# Reshaping a minibinder against a Chitinophaga HEPN domain

The surface this binder covers is mostly helical and rich in lysine, with hydrophobic side chains among the charges. It belongs to a HEPN domain-containing protein from Chitinophaga, and its partner is an 82-residue minibinder. All structures and binding outcomes here are computed, not measured.

Target: MSNAPSFKEKANQNLISAKLLIDKHIYCSSVHCSFYYCLQNLLHVLFTKKKYDKAQFIADTKNNNTGTHLQASKLIGIEIAKVNMEDYKWYQKHFPELKKLREKADYSDEFIAQEEVHEALNKAQSIATLVNKI

Starting binder: NDDDEDYEALLELLADLQIAMNKLSEEAKASRSDKAAKKKLEKEIKKLAKEVRSSPAYKKYHGDVDEIVSEVLDILAEIQNQ

Modelled complex:
């Protein structure tokens, strides 16, 4: 019997969806999927490779008064910096930009331009590559 | 070892500083900003910047870390002058 989908498997489904949605010119939903591809790779690395405790992670989001996205980004940033400070600086610039694109896609009344949908996909893939090698 | 622990403590402070700045930036852009929340975040950012610069690991990692801290403080000053 197969197990329930892992964060890695869910992330890959989001990547496939993001690419298909670009092909169909459904840009807002594509940006949404690109962001969650990225986020689910962060969670995969934290809980499976870096062995962070899930209960402690949830408790820390309450203690820091932060959302799940920012807490995951914080912990991944620390792990990247342990390996390479230049990659940390790159990550700290690009993850907030990707998050902002997703907020625009999900919550604004503005259209997502073609260059923005590709920016989101490219950033998400670059961040996923970076975090999976740490 | 002690150097690794000091570096991790520095990284924790730096991450907290950047989160606080992100929250302040969002509060400053909100159409219905909370003045008390904004002021609290401004004080938190100043405190965290001082803690980063006082960290035991700061001298060893000064160049890259101080570039980040200086940028945060510049953005804080711009928001306070609005």
């Amino acid at each position: 019997m197969s197990n329930a989908p892992s964060f890695k498997e869910k992330a890959n489904q989001n990547l496939i969806s993001a690419k298909l949605l670009i092909d169909k010119h459904i840009y807002c939903s594509s940006v949404h999927c690109s962001f969650y591809y990225c986020l689910q790779n962060l969670l995969h690395v934290l809980f499976t490779k870096k062995k962070y405790d899930k209960a402690q992670f949830i408790a820390d989001t309450k203690n820091n008064n932060t959302g799940t996205h920012l807490q995951a980004s914080k912990l991944i940033g620390i792990e990247i910096a342990k390996v390479n400070m230049e990659d940390y600086k790159w990550y700290q610039k690009h993850f907030p930009e990707l998050k902002k694109l997703r907020e625009k896609a999900d919550y604004s009344d503005e259209f997502i331009a073609q260059e923005e949908v590709h920016e989101a996909l490219n950033k998400a893939q670059s961040i996923a590559t970076l975090v999976n090698k740490i | 070892n002690d150097d690794d622990e000091d570096y991790e403590a520095l990284l924790e402070l730096l991450a907290d500083l950047q989160i606080a700045m992100n929250k302040l930036s969002e509060e400053a852009k909100a159409s219905r900003s909370d003045k008390a929340a904004k002021k609290k975040l401004e004080k938190e950012i100043k405190k965290l910047a001082k803690e980063v610069r006082s960290s035991p690991a700061y001298k060893k990692y000064h160049g890259d870390v101080d570039e980040i801290v200086s940028e945060v403080l510049d953005i804080l000053a711009e928001i306070q002058n609005q």

Each round changes the parent sequence, the best binder so far.

## Round 1

Q: Binder Gln18, in helix 1, hydrogen-bonds to target Tyr88 and rests against Gln92. What does changing Gln18 to Asn do?

A: The modelled interaction gets weaker, and no reliable pose emerges. The shorter amide may struggle to reach its partners in this sequence.

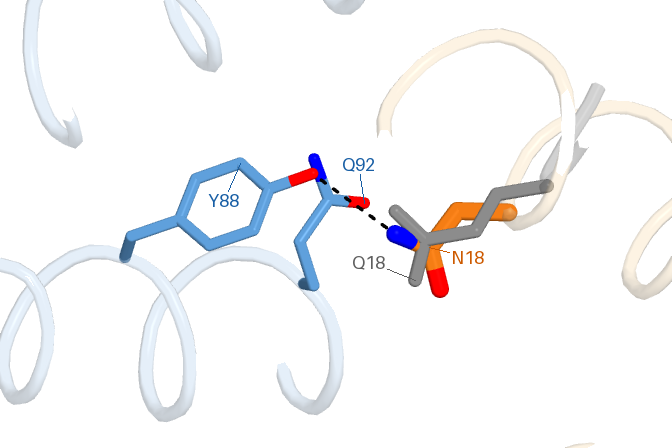
Gln18 to Asn beside Tyr88 and Gln92, with the old side chain gray, the new one orange and target residues blue. Each close-up shows one of several predicted models, with close polar atoms joined by dashes; the text goes by what most predictions agree on, which may be fewer bonds.

## Round 2

Q: Binder Glu71, in helix 3, has no consistent target contact. How does Glu71 to Gln fare?

A: It is a far poorer predicted binder, with uncertain placement. Negative charge may help near so many lysines, but the contacts do not explain the loss.

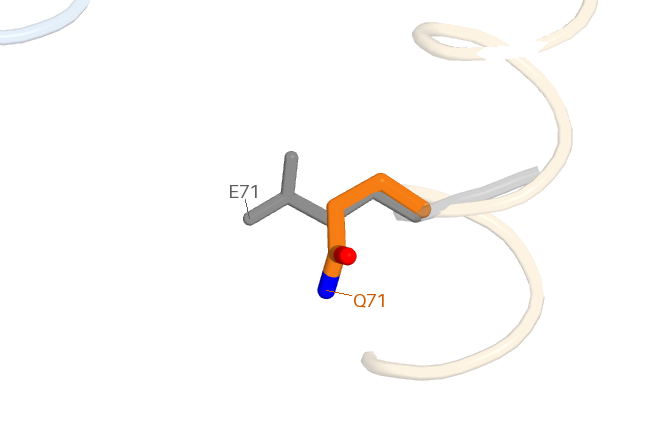
Glu71 to Gln, laid onto the parent's pose, with no target residue close enough to draw.

## Round 3

Q: Neighbouring binder Val72 also lacks a steady partner. What about Val72 to Arg?

A: This is predicted to weaken binding, and the pose becomes uncertain. A bulky cation may suit this spot poorly.

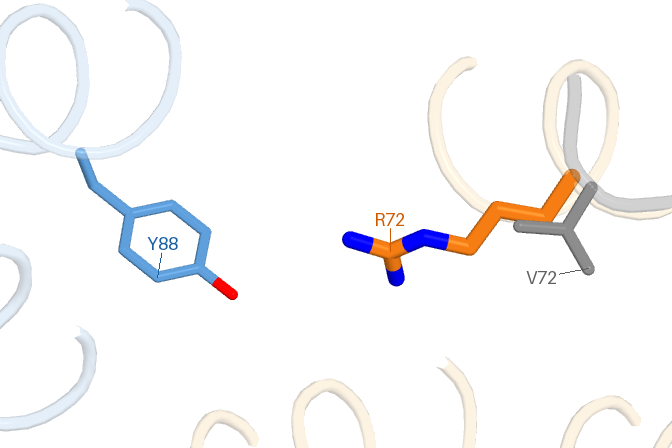
Val72 to Arg, laid onto the parent's pose, near target Tyr88.

## Round 4

Q: Binder Ile68 lies against target Tyr88 and Lys89. What follows from Ile68 to Val?

A: Predicted binding is about the same, so Ile68 stays. The smaller valine touches only Lys89. Binder Gln18 loses its bond to Tyr88, while binder Glu26 gains a possibly compensating salt bridge with target Lys99.

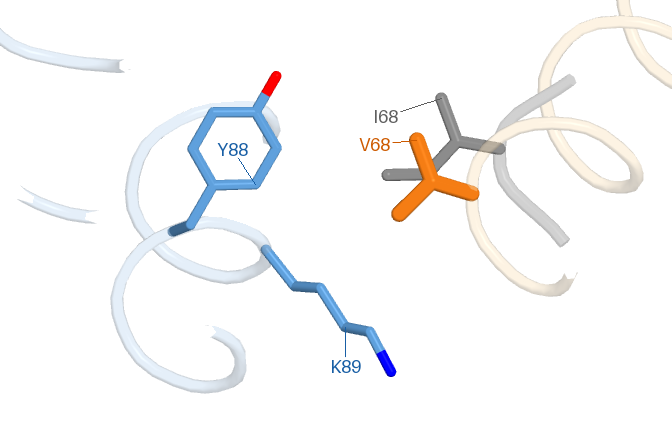
Ile68 to Val beside target Tyr88 and Lys89.

## Round 5

Q: Binder Asn22, in helix 1, makes no regular target contact. What happens with Asn22 to Met?

A: The modelled interaction gets stronger, and this becomes the parent sequence. Methionine nestles against target Leu70, Phe95, Pro96 and Lys99, probably covering a hydrophobic patch that asparagine leaves unused. Binder Ile19 also reaches Leu70, and binder Gln18 trades its Tyr88 bond for one to the target's Gln92 backbone.

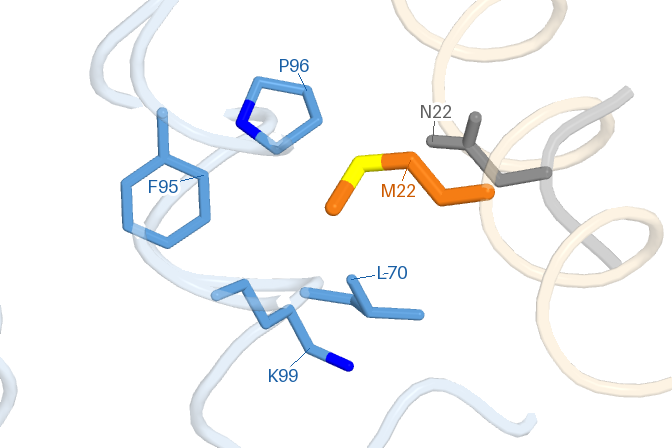
Asn22 to Met among target Leu70, Phe95, Pro96 and Lys99.

## Round 6

Q: Binder Gln18 now touches target Gln92 and bonds to its backbone. What does Gln18 to Asn do here?

A: It gives a better predicted binder and is carried forward. Asn18 hydrogen-bonds to target Tyr88 while still touching Gln92, and binder Leu14 packs against Tyr88. The only difference from round 1 is Met22, which may seat the helix so that the shorter amide fits.

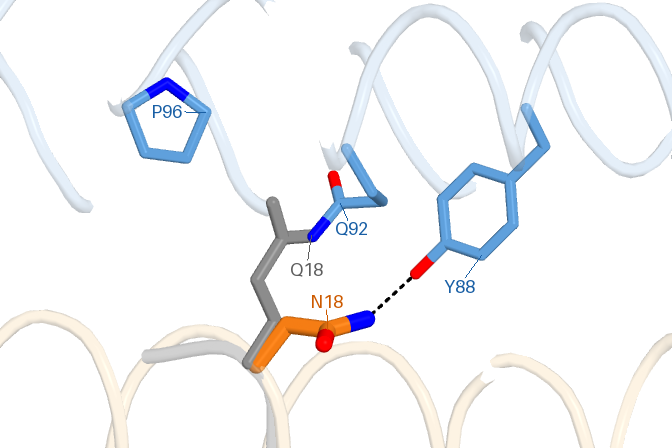
Gln18 to Asn near target Tyr88, Gln92 and Pro96.

## Round 7

Q: Binder Leu11 touches target Ala81 and Lys82, and binder Glu67 forms a salt bridge with Lys89. What comes of Leu11 to Val with Glu67 to Leu?

A: The modelled interaction gets much weaker, leaving no dependable pose. Reduced packing, the missing charge or both could be responsible.

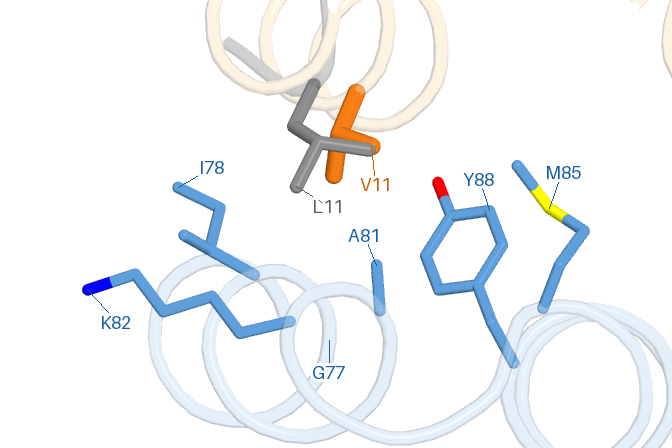
Leu11 to Val near target Ile78, Ala81, Lys82 and Met85.

## Round 8

Q: What if binder Glu67, the partner of target Lys89, undergoes a lone change, Glu67 to Asp?

A: Predicted binding hardly moves, and Glu67 stays. Aspartate keeps the salt bridge and rests against Lys89, suggesting that either acid has enough reach.

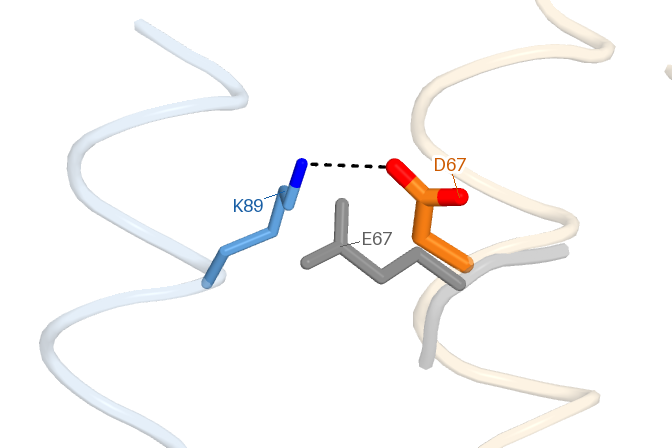
Glu67 to Asp beside target Lys89.

## Round 9

Q: Binder Glu8 rests against target Lys82, and binder Glu12 pairs with Lys74. How do Glu8 to Lys and Glu12 to Ser fare together?

A: They are predicted to weaken binding greatly, and the pose is unresolved. Removing acids and adding a cation opposite lysines probably hurts, though neither change is tested alone.

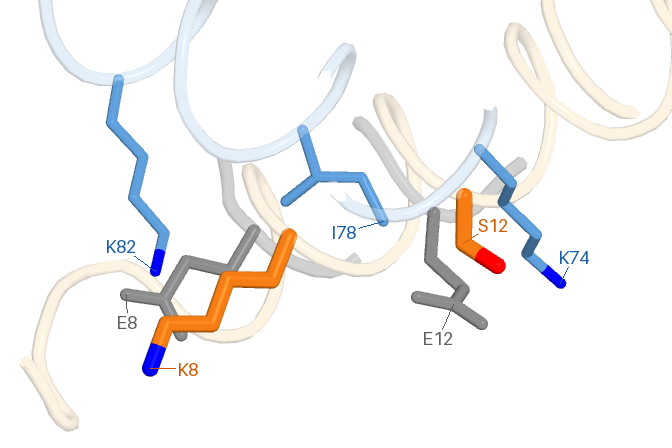
Glu8 to Lys and Glu12 to Ser near target Lys74, Ile78 and Lys82.

## Round 10

Q: Binder Leu11 touches target Ala81 and Lys82. Binder Asp64 touches Met85 and pairs with Lys89, but sits near the like-charged Glu86. What about Leu11 to Ile with Asp64 to Ile?

A: This far better predicted binder becomes the parent sequence. Ile11 touches only Ala81, while Ile64 packs against target Met85, Glu86 and Lys89. Binder Leu14 gains contact with Met85 and a backbone hydrogen bond to Tyr88, and binder Asn18 shifts its bond from Tyr88 to the Gln92 backbone. Relieved repulsion and hydrophobic packing may outweigh the lost salt bridge, but the changes share the credit.

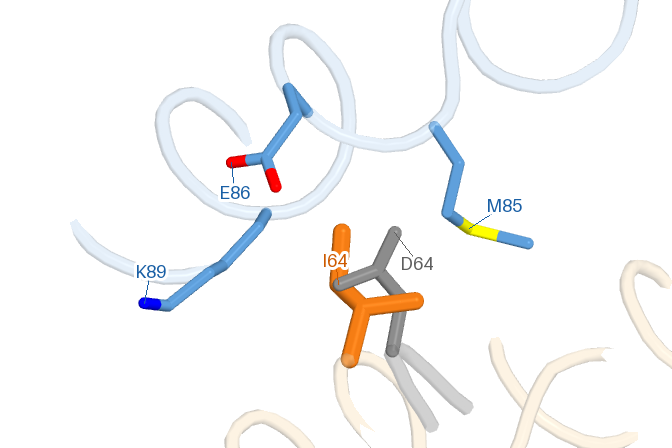
Asp64 to Ile beside target Met85, Glu86 and Lys89.

## Round 11

Q: Binder Met21 has no lasting target contact. Does Met21 to Val matter?

A: The modelled interaction is essentially unchanged, and Met21 stays. Valine finds no steady partner either, which probably explains the tolerance.

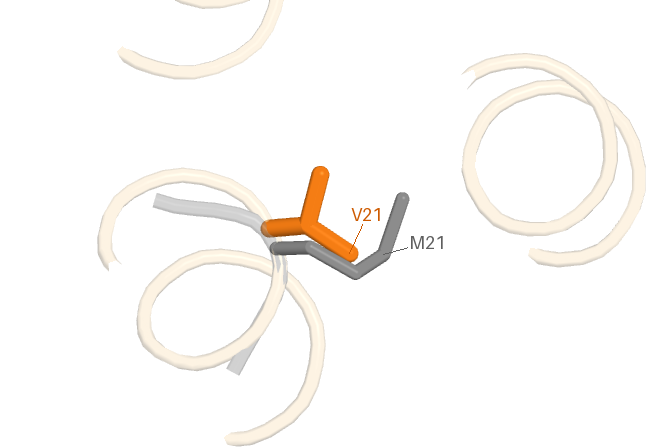
Met21 to Val, with no target residue close enough to draw.

## Round 12

Q: Binder Ile19 leans on target Leu70 and Lys74. What does Ile19 to Arg bring?

A: The result is a much poorer predicted binder. The pose shifts, and arginine makes no consistent contact. It likely sacrifices hydrophobic packing while bringing positive charge toward Lys74.

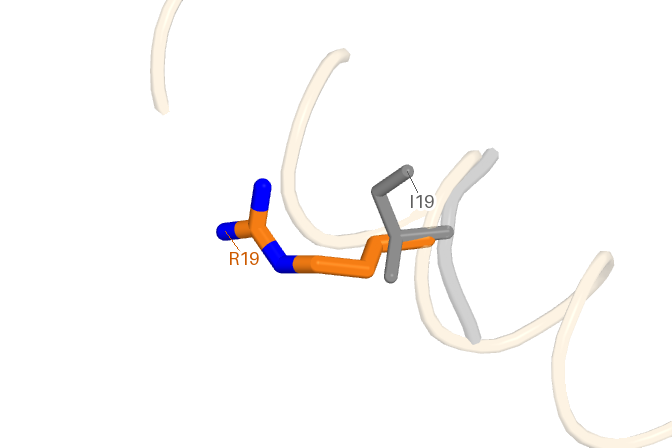
Ile19 to Arg, with the old binder laid onto the new pose and no target residue close enough to draw.

## Round 13

Q: Binder Val72 now just grazes target Gln92. How does Val72 to Arg fare in this parent sequence?

A: The modelled interaction gets far weaker. Arginine hydrogen-bonds to Gln92, and binder Glu71 pairs with target Lys93, but binder Asn18 and Ile68 lose their bonding and packing, respectively, with Gln92. The bulky newcomer seems to displace more useful contacts, which would fit round 3 too.

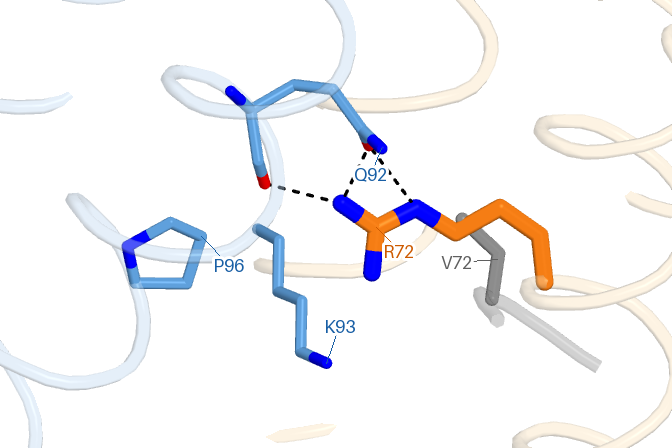
Val72 to Arg near target Gln92, Lys93 and Pro96.

## Round 14

Q: Binder Ser25 has no steady partner on the target. What follows from Ser25 to Asp?

A: Predicted binding stays about level, and Ser25 remains. Aspartate forms a salt bridge with target Lys100 but approaches Glu103, so attraction and repulsion may cancel.

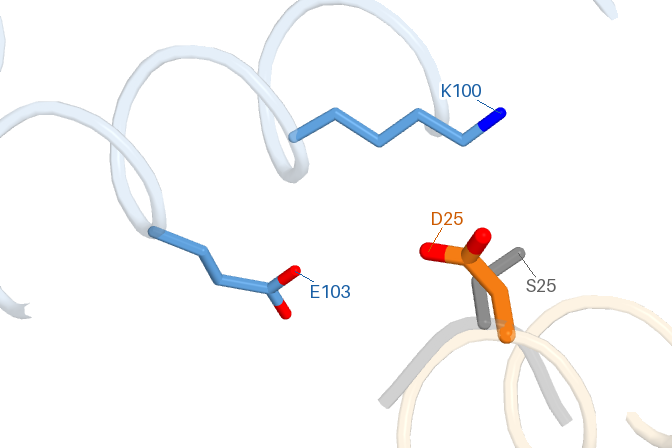
Ser25 to Asp near target Lys100 and Glu103.

## Round 15

Q: Binder Lys23 bonds to the backbone of target loop residues Asn64 and Asn65, and touches Thr66 and Leu70. What about Lys23 to Gln?

A: It is a comparable predicted binder, so Lys23 stays. Glutamine retains only the Asn65 bond and Leu70 contact, suggesting that the others and the charge add little.

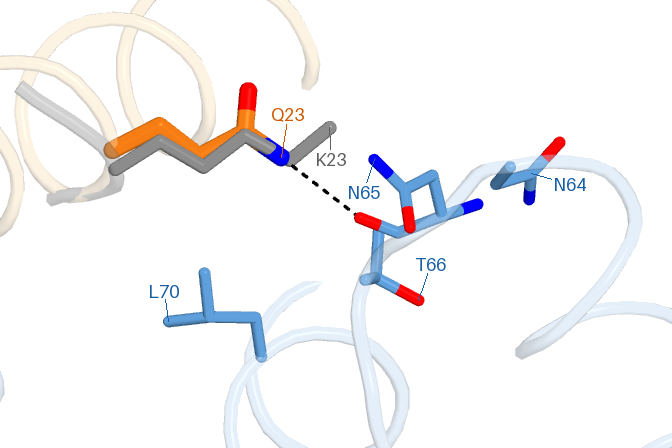
Lys23 to Gln beside target Asn64, Asn65, Thr66 and Leu70.

## Round 16

Q: Binder Met22 sits against target Leu70, Phe95 and Pro96. What does Met22 to Pro do?

A: It is predicted to weaken binding sharply, with no trustworthy pose. Proline lacks methionine's reach and a backbone NH, so it probably both uncovers the patch and distorts helix 1.

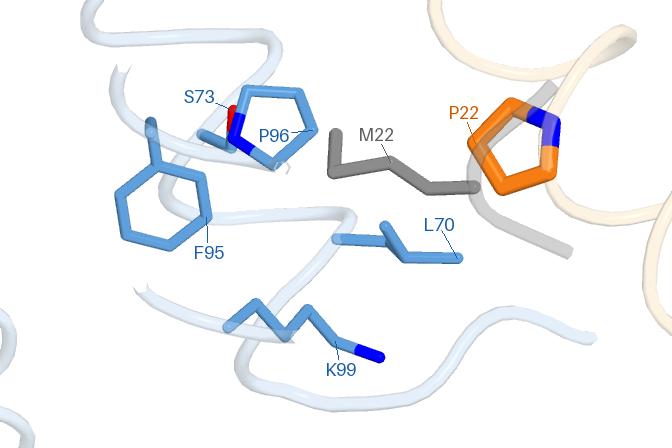
Met22 to Pro near target Leu70, Phe95 and Pro96.

## What this target wants

The best design comes from round 10 and carries Leu11 to Ile, Gln18 to Asn, Asn22 to Met and Asp64 to Ile. It is a far better predicted binder than the start, with a confidently modelled interface.

Final binder: NDDDEDYEALIELLADLNIAMMKLSEEAKASRSDKAAKKKLEKEIKKLAKEVRSSPAYKKYHGIVDEIVSEVLDILAEIQNQ

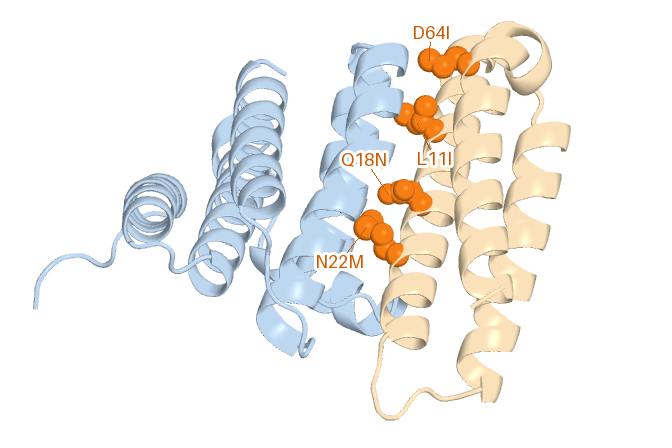
The final complex, with the target pale blue, the binder pale orange and side chains differing from the start as orange spheres.

The predictions favor hydrophobic side chains along the interface: binder Met22 on target Leu70, Phe95 and Pro96; Ile19 on Leu70 and Lys74; Leu14 and Ile68 around Tyr88; and, tested only together, Ile11 on Ala81 and Ile64 on Met85. With Met22 present, they prefer the short amide Asn18 beside target Gln92.

They also favor keeping acids opposite lysines: binder Glu12 and Asp16 at target Lys74, and Glu or Asp at binder position 67 facing Lys89. Binder positions 21, 23 and 25 tolerate the changes tried.

The models argue against arginine at binder position 19 or 72, proline at 22, neutralizing Glu71, and replacing Glu8 and Glu12 together. They give little reason to add an acid whose salt bridge also brings it near a target glutamate.